Client: Which surface does my minibinder cover? The target is the lactose/cellobiose-specific IIB subunit of an Anaerococcus PTS system.

The target sequence is: MKVIVACANGAGTSLMMMNKIKQAFKELDYKGKLDISHCSLSEGKSTGRNADVIFCAINFTKDFDALKSKGVEIIGMKNILSKDEAIEKIKEHNLLEK

The 78-residue starting binder is: GKSKFEQAAEEILKVTAKVSPKLLRMMKEALKQAKKMAKSPRHALKLALSFLNESPGVFEKHPKLYRKLKRILRRYLQ

Structure prediction before any mutation:
Amino acid sequence: MKVIVACANGAGTSLMMMNKIKQAFKELDYKGKLDISHCSLSEGKSTGRNADVIFCAINFTKDFDALKSKGVEIIGMKNILSKDEAIEKIKEHNLLEK
Amino acid sequence: GKSKFEQAAEEILKVTAKVSPKLLRMMKEALKQAKKMAKSPRHALKLALSFLNESPGVFEKHPKLYRKLKRILRRYLQ
Repeated sequence: MKVIVACANGAGTSLMMMNKIKQAFKELDYKGKLDISHCSLSEGKSTGRNADVIFCAINFTKDFDALKSKGVEIIGMKNILSKDEAIEKIKEHNLLEK
Repeated sequence: GKSKFEQAAEEILKVTAKVSPKLLRMMKEALKQAKKMAKSPRHALKLALSFLNESPGVFEKHPKLYRKLKRILRRYLQ
């Protein structure tokens, strides 16, 4: 499963968010191959067609509407540093099945 | 001496503690991660402000606190 984590500035906050999401998948004992990366919103829009899932802050989910219409799962988080919220989103969107 | 980030963090935690224990725990974690990732005190301030701007739902029940926390960070970034 290919996952992209996108934040406005791309550098520090996307890495912090990605680390929390990686911890969530590990806690849920995901059995598949996790190919996860982090980037800016601009990079996420340009490269996201190749992703199965994009995580971003919930206020940026509309930036990915074009990709959503093409089948990419877009997941917005209220607290980008919450492992518990990431766990909830992973379950809600059935990502462990991918 | 204390860095600008450490001064800002103390002020943020003091103000947050008056409002919500849950938000205090969240801000402690955010400030810890910002310090860990930052290359300088100014970079840590920028990361903390970015966290606030990218976590809009965390403070939905406390909009005055949210605005005050951002104002504190912006003041130290001047």

Consultant: It covers a patch that includes the target's Cys7, Gly12, Thr13, Leu15, Met16, Asn59, Phe60 and the loop from Lys78 to Leu81, mainly using its second and third helices. Binder Glu29 and Glu60 form salt bridges with target Lys20 and Lys78, respectively. All structures and binding effects here are computed, not measured.

Client: Binder Met26 and Asn53 graze target Asn79 and Asn59, while Glu54 rests against Cys7 and Phe60 and hydrogen-bonds to Thr13. Explain what Met26Gly + Asn53Leu + Glu54Phe does to binding.

Consultant: It is predicted to impair binding, so the starting design remains the parent, the best so far on which each variant is built. No reliable bound arrangement emerges. Glycine may loosen the helix, and phenylalanine cannot keep the hydrogen bond, but the effects are inseparable.

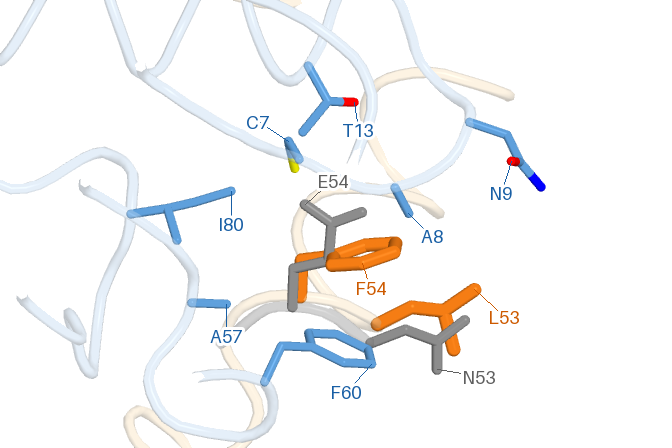
Glu54Phe and Asn53Leu, with old side chains gray, new ones orange, and target residues including Cys7, Thr13 and Phe60 blue. Here and below, any dashes link polar atoms that lie close in one sampled model; a bond that most other predictions lack is treated as absent in the text.

Client: Binder Gln33 brushes target Met16, Val58 sits against Asn79, and Glu60 pairs with Lys78. Would binding be better or worse after Gln33Glu + Val58Met + Glu60Ser?

Consultant: Neither, it is expected to be similar. Glu33 forms a salt bridge with target Lys20 and Met58 lies against Lys78 and Asn79, but Ser60 gives up the Lys78 bridge. Gains and losses may cancel.

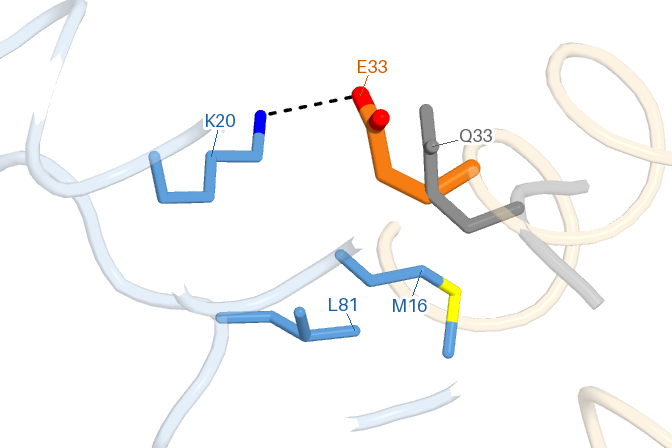
Gln33Glu beside target Met16, Lys20 and Leu81.

Client: Binder Glu54 contacts target Cys7, Thr13 and Phe60, Ser55 skims Lys78 through Ile80, and Pro56 meets Asn59. Does Glu54Thr + Ser55Gln + Pro56Tyr help or hurt?

Consultant: Neither, in the model. Thr54 makes only light contact, and the binder's Val58 packing and Glu60 salt bridge disappear. Perhaps in compensation, Gln55 hydrogen-bonds to the target's Lys78 backbone and Tyr56 covers Asn59 and Phe60.

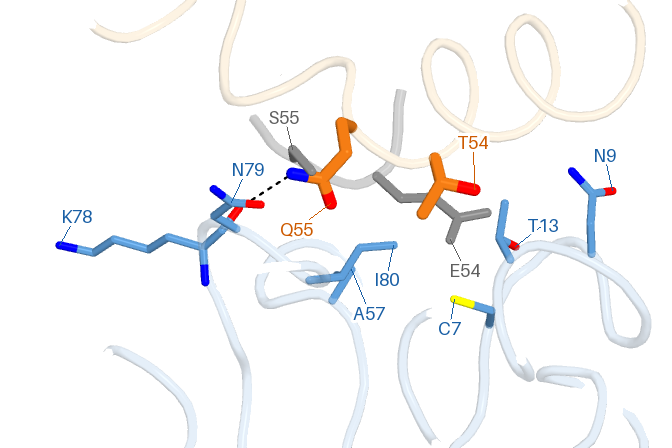
Glu54Thr and Ser55Gln near target Cys7, Thr13, Lys78 and Ile80.

Client: Binder Asn53 only just reaches target Asn59. Is Asn53Glu predicted to strengthen or weaken binding?

Consultant: Neither; predicted binding stays about the same. Glu53 finds no lasting partner, which suggests this position contributes little.

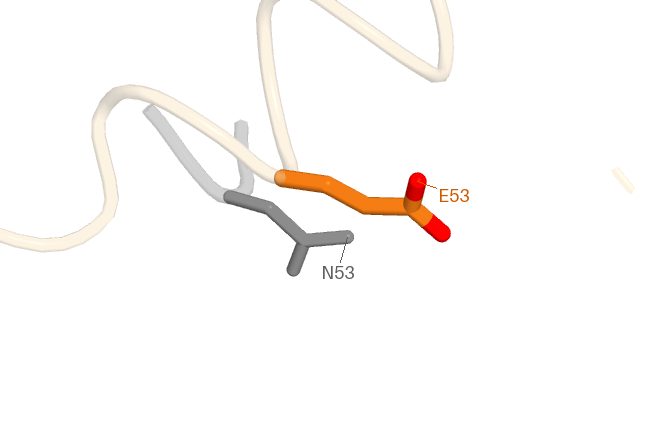
Asn53Glu, with no target residue close enough to draw.

Client: Binder Met37 lies on target Leu15 and Met16, and Ser50 grazes Asn9 and Thr13. Explain what Met37Ile + Ser50Tyr does.

Consultant: It leaves predicted binding essentially unchanged. Ile37 keeps both hydrophobic partners and Tyr50 settles against target Asn9 and Thr13. Binder Pro56 loses its packing with Asn59, possibly offsetting the gain.

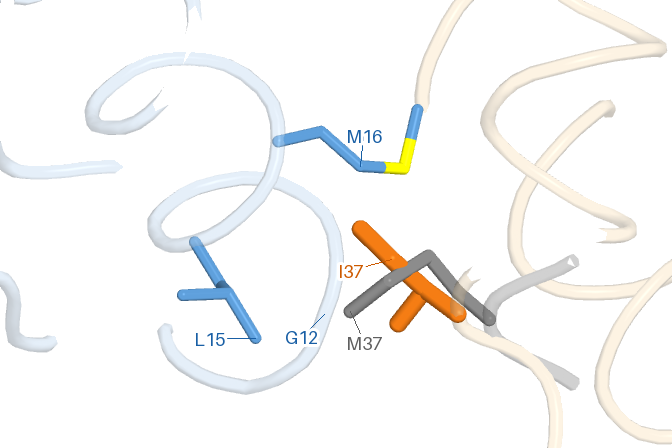
Met37Ile beside target Gly12, Leu15 and Met16.

Client: Binder Met26 lightly touches target Asn79, as Ser50 does Asn9 and Thr13, and Ser55 does Lys78 through Ile80. Would binding be better or worse after Met26Leu + Ser50Tyr + Ser55Ala?

Consultant: Worse, the prediction suggests, and the binder cannot be placed with confidence. Since Tyr50 is tolerated alongside Ile37, Leu26 or Ala55 may be responsible, though neither is isolated.

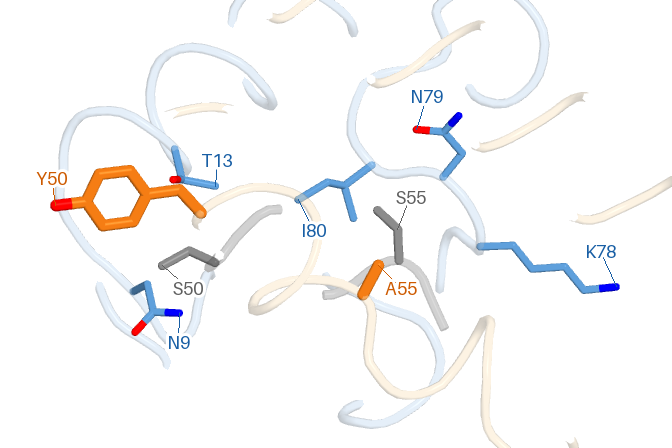
Ser50Tyr and Ser55Ala near target Asn9, Thr13 and Lys78 through Ile80.

Client: Binder Ala30 brushes target Leu81. Does Ala30Val help or hurt?

Consultant: Neither, as computed. Valine still only brushes Leu81, so its extra bulk seems to add no useful packing.

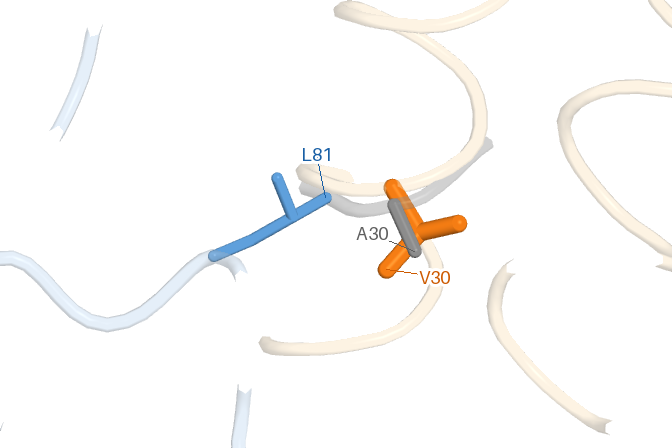
Ala30Val beside target Leu81.

Client: The parent still has Met37 on target Leu15 and Met16. Is Met37Gln predicted to strengthen or weaken binding?

Consultant: Neither; predicted binding is similar. Gln37 keeps only Met16, and the binder's Glu60 bridge goes, but its Leu47 gains target Met16 and its Gln33 gains Lys20. Neighbors may be taking up the slack.

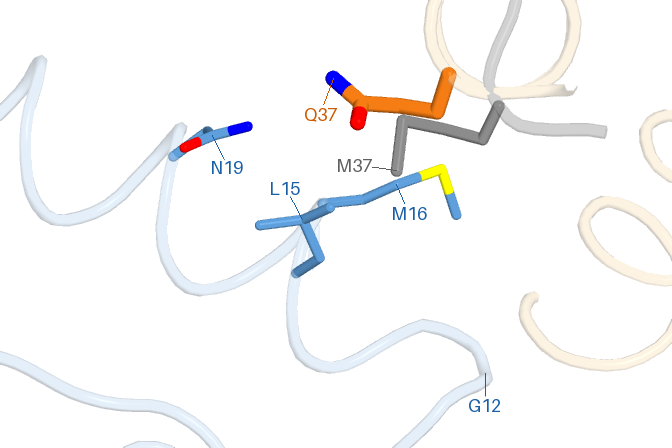
Met37Gln near target Leu15, Met16 and Asn19.

Client: Binder Met26 grazes target Asn79, and Phe51 rests on Ile80 and Leu81. Explain what Met26Gln + Phe51Tyr does.

Consultant: It greatly enhances predicted binding, and this variant becomes the parent. Tyr51 keeps the ring's packing and adds contact and a hydrogen bond with target Asn79, which Gln26 still only grazes. Binder Glu54 and Ser55 gain hydrogen bonds to the backbones of target Ala8 and Ile80. Tyrosine plausibly suits this loop by offering a ring to its hydrophobic residues and a hydroxyl to its amide, but the two changes share the credit.

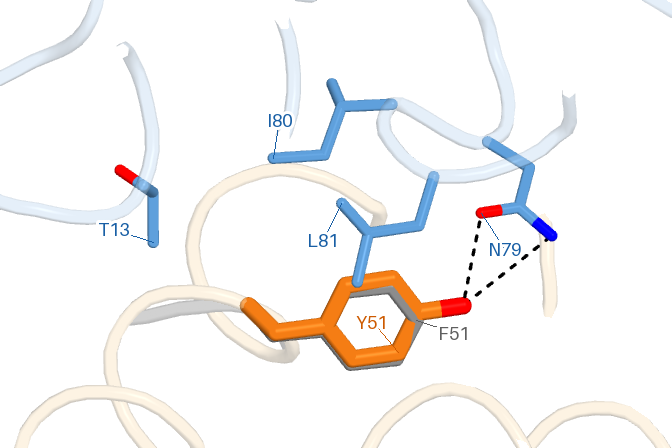
Phe51Tyr beside target Asn79, Ile80 and Leu81.

Client: In this parent, Leu24 has no steady target partner and Ser50 skims target Thr13. Would binding be better or worse after Leu24Ala + Ser50Gly?

Consultant: Worse, by prediction. The contacts hardly change and don't explain it. A smaller residue at 24 and a flexible glycine in the third helix might destabilize the binder itself.

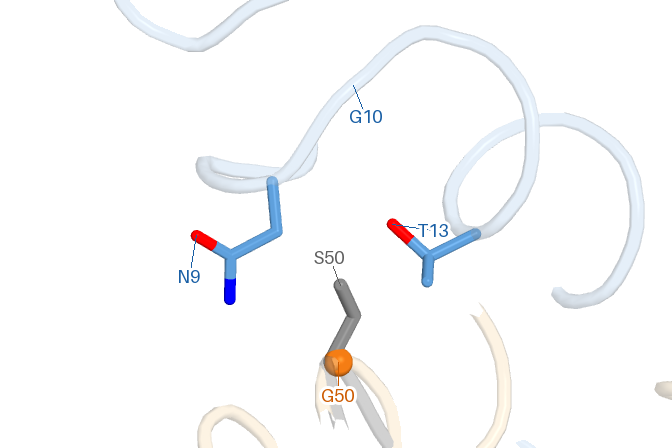
Ser50Gly near target Asn9, Gly10 and Thr13.

Client: Binder Glu29 pairs with target Lys20, Ala30 brushes Leu81, and Ser55 bonds to the Ile80 backbone. Does Glu29Gln + Ala30Leu + Ser55Phe help or hurt?

Consultant: It hurts predicted binding badly. The binder shifts, with Gln29 against target Met16 and Phe55 against Met16, Ile80 and Leu81. The salt bridge and backbone bond vanish, as does binder Met37's packing. The larger side chains may not fit the original arrangement.

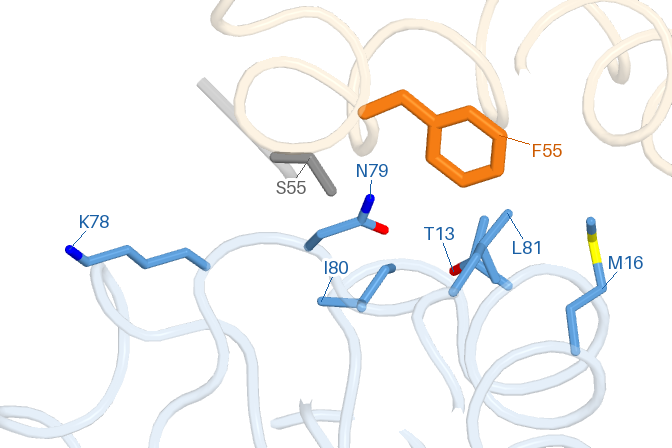
Ser55Phe among target Met16, Ile80 and Leu81.

Client: Binder Gln26 just reaches target Asn79, and Ser55 has that bond to Ile80. Is Gln26Leu + Ser55Glu predicted to strengthen or weaken binding?

Consultant: It is predicted to weaken it greatly, leaving no dependable complex to inspect. Glutamate cannot donate a hydrogen bond as serine does, and its charge may sit poorly near backbone carbonyls. However, Leu26 also appears in an earlier weaker variant and could contribute.

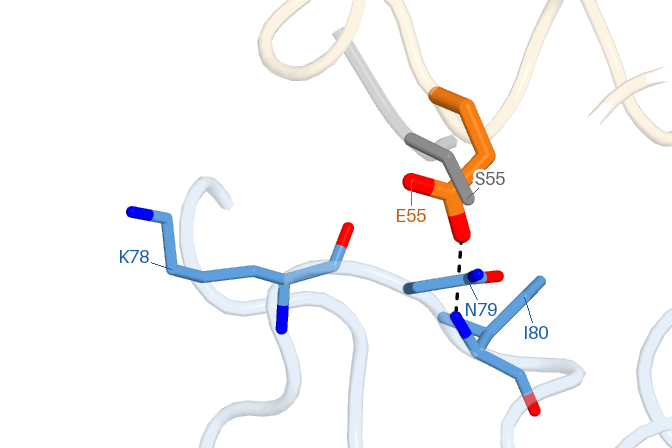
Ser55Glu beside target Lys78, Asn79 and Ile80.

Client: Binder Val58 sits against target Asn79. Explain what Val58Thr does.

Consultant: It impairs modelled binding. Thr58 trades that packing for hydrogen bonds with the target's Lys78 backbone. These probably fail to repay the lost nonpolar contact and the cost of taking a hydroxyl out of water.

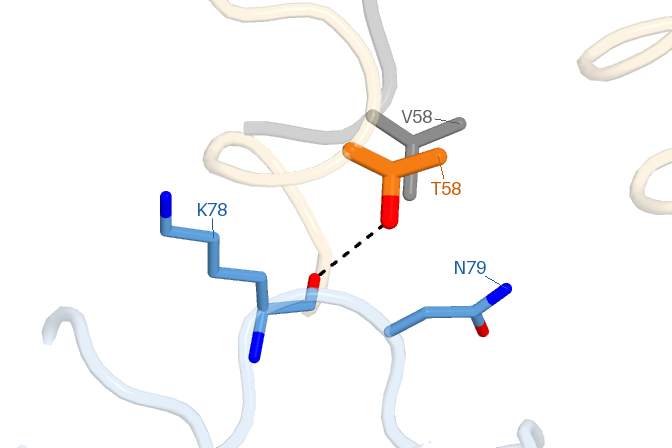
Val58Thr beside target Lys78 and Asn79.

Client: With binder Met37 on target Leu15 and Met16, would binding be better or worse after Met37Val?

Consultant: Neither, it is expected to be similar. Valine keeps both partners, so a short hydrophobic side chain apparently does as well as methionine.

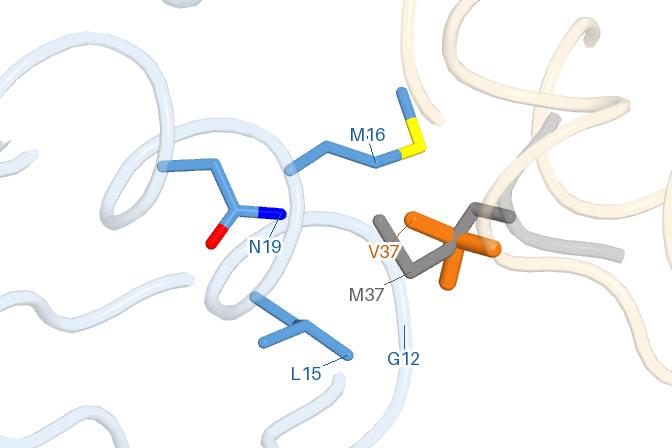
Met37Val near target Leu15, Met16 and Asn19.

Client: Binder Ala30 still lightly touches target Leu81. Does Ala30Lys help or hurt?

Consultant: It hurts severely in the prediction, and no trustworthy placement results. Given that valine is tolerated, the likely trouble is a long, charged side chain in a confined hydrophobic spot.

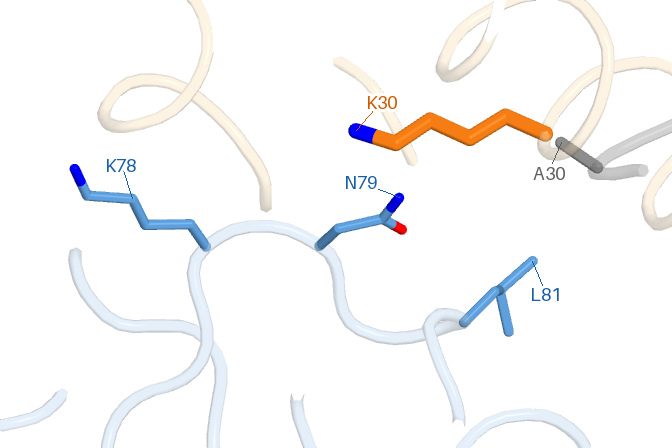
Ala30Lys near target Lys78, Asn79 and Leu81.

Client: Binder Gln26 grazes target Asn79. Is Gln26Ile predicted to strengthen or weaken binding?

Consultant: It is predicted to strengthen it, so Ile26 joins Tyr51 in the parent. The contacts don't explain why: Ile26 still only grazes Asn79, while binder Tyr51 loses its packing there and Ser55 loses its backbone bond. Isoleucine might help the binder's own helices fit together.

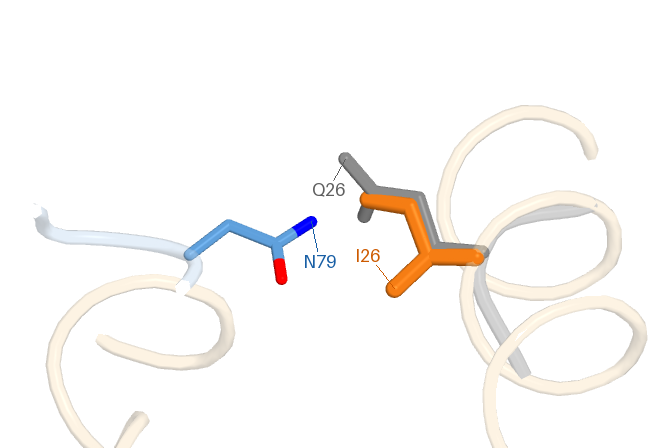
Gln26Ile beside target Asn79.

Client: Now binder Ser50 skims target Asn9 and Thr13, and Ser55 skims Lys78 through Ile80. Explain what Ser50Gly + Ser55Gln does.

Consultant: It sharply impairs predicted binding. Gln55 presses against target Asn79 and Ile80 and bonds to the Ile80 backbone, but binder Glu54 loses its bond to Thr13, and Val58 and Glu60 lose their hold on Lys78. Glycine may loosen the helix, and glutamine may crowd the loop in this setting, although an earlier combination tolerates it.

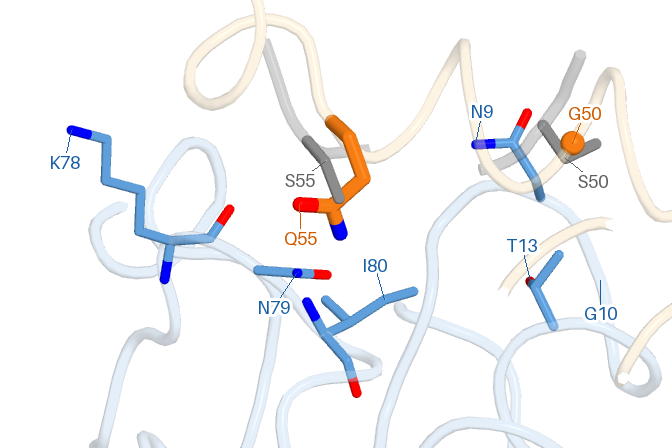
Ser55Gln and Ser50Gly near target Asn9, Thr13, Asn79 and Ile80.

Client: Binder Met37 lies on target Leu15 and Met16, Pro56 meets Asn59, and Gly57 just reaches Lys78. Would binding be better or worse after Met37Tyr + Pro56Leu + Gly57Ala?

Consultant: Better, by prediction, and all three changes enter the parent. Tyr37 keeps both hydrophobic partners and hydrogen-bonds to target Asn19, while Ala57 rests against Lys78. Leu56 only brushes Asn59, and binder Glu54 loses its Thr13 bond. The added contacts may help, as may replacing proline and glycine with helix-friendly residues, but no single change can be credited.

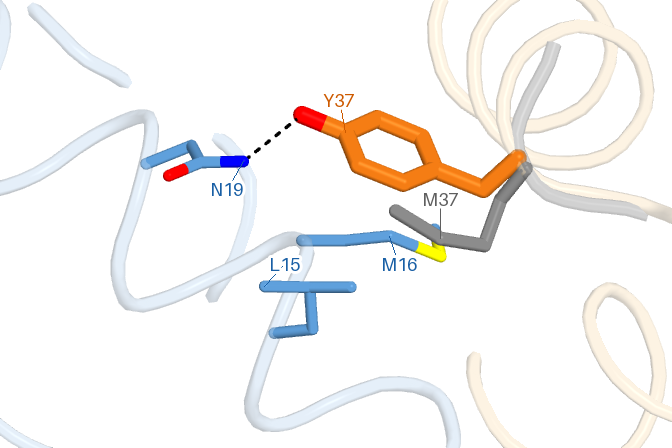
Met37Tyr beside target Leu15, Met16 and Asn19.

Client: Binder Ser50 grazes target Asn9 and Thr13, and Leu56 brushes Asn59. Does Ser50Arg + Leu56Phe help or hurt?

Consultant: Neither, in the model, so the parent stays. Arg50 skims target Asn9, Gly10, Ala11 and Thr13, Phe56 settles on Asn59, and Ser55 bonds to the Lys78 and Ile80 backbones. The contacts leave unexplained why these additions bring no gain.

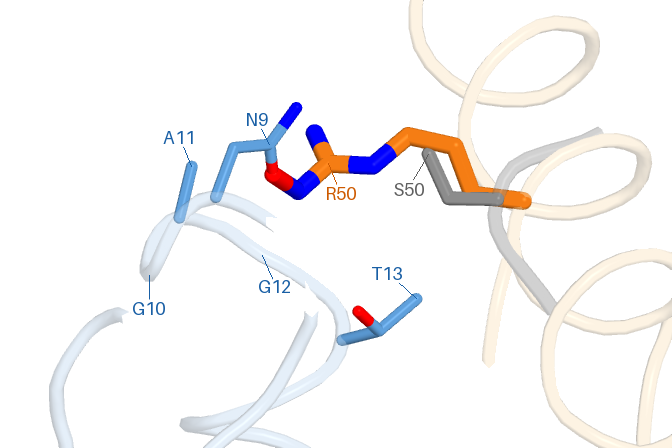
Ser50Arg near target Asn9 through Thr13.

Client: Which design comes out best overall?

Consultant: The current parent, carrying Met26Ile + Met37Tyr + Phe51Tyr + Pro56Leu + Gly57Ala. It is predicted to bind far better than the start, with a confidently modelled interface.

Its sequence is: GKSKFEQAAEEILKVTAKVSPKLLRIMKEALKQAKKYAKSPRHALKLALSYLNESLAVFEKHPKLYRKLKRILRRYLQ

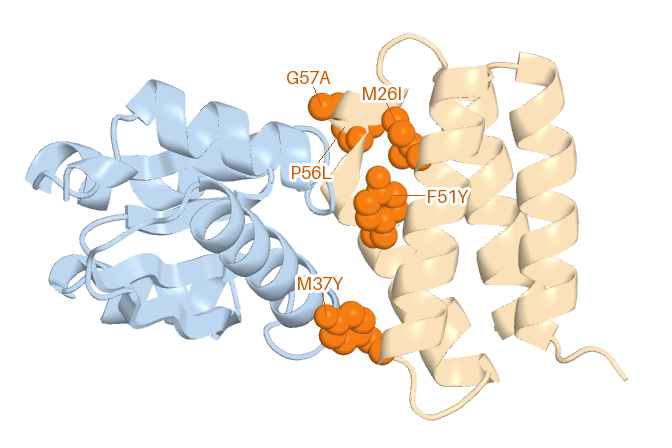
The whole final complex, with the target pale blue, the binder pale orange, and side chains that differ from the start as orange spheres.

Client: So what does this target want from a binder?

Consultant: The predictions favor hydrophobic packing with a hydrogen bond beside it. Binder Tyr51 covers target Ile80 and Leu81 and bonds to Asn79, while Tyr37 covers Leu15 and Met16 and bonds to Asn19. Each arrives with other changes, and position 37 also tolerates smaller residues.

Around them, the favored binder has acidic Glu29 opposite target Lys20, Gln33 against Lys20 and Leu81, and nonpolar Leu47 over Gly12 and Met16. Its Glu54 bonds to the target's Ala8 backbone, and small nonpolar Ala57 and Val58 lie along Lys78. Binder position 26 prefers isoleucine to glutamine, and 30 suits alanine or valine.

The predictions argue against lysine at binder position 30 and threonine at 58. Less certainly, because they occur only in combinations, they disfavor glycine at 26 or 50, leucine at 26, and phenylalanine or glutamate at 55, where serine is the safest choice.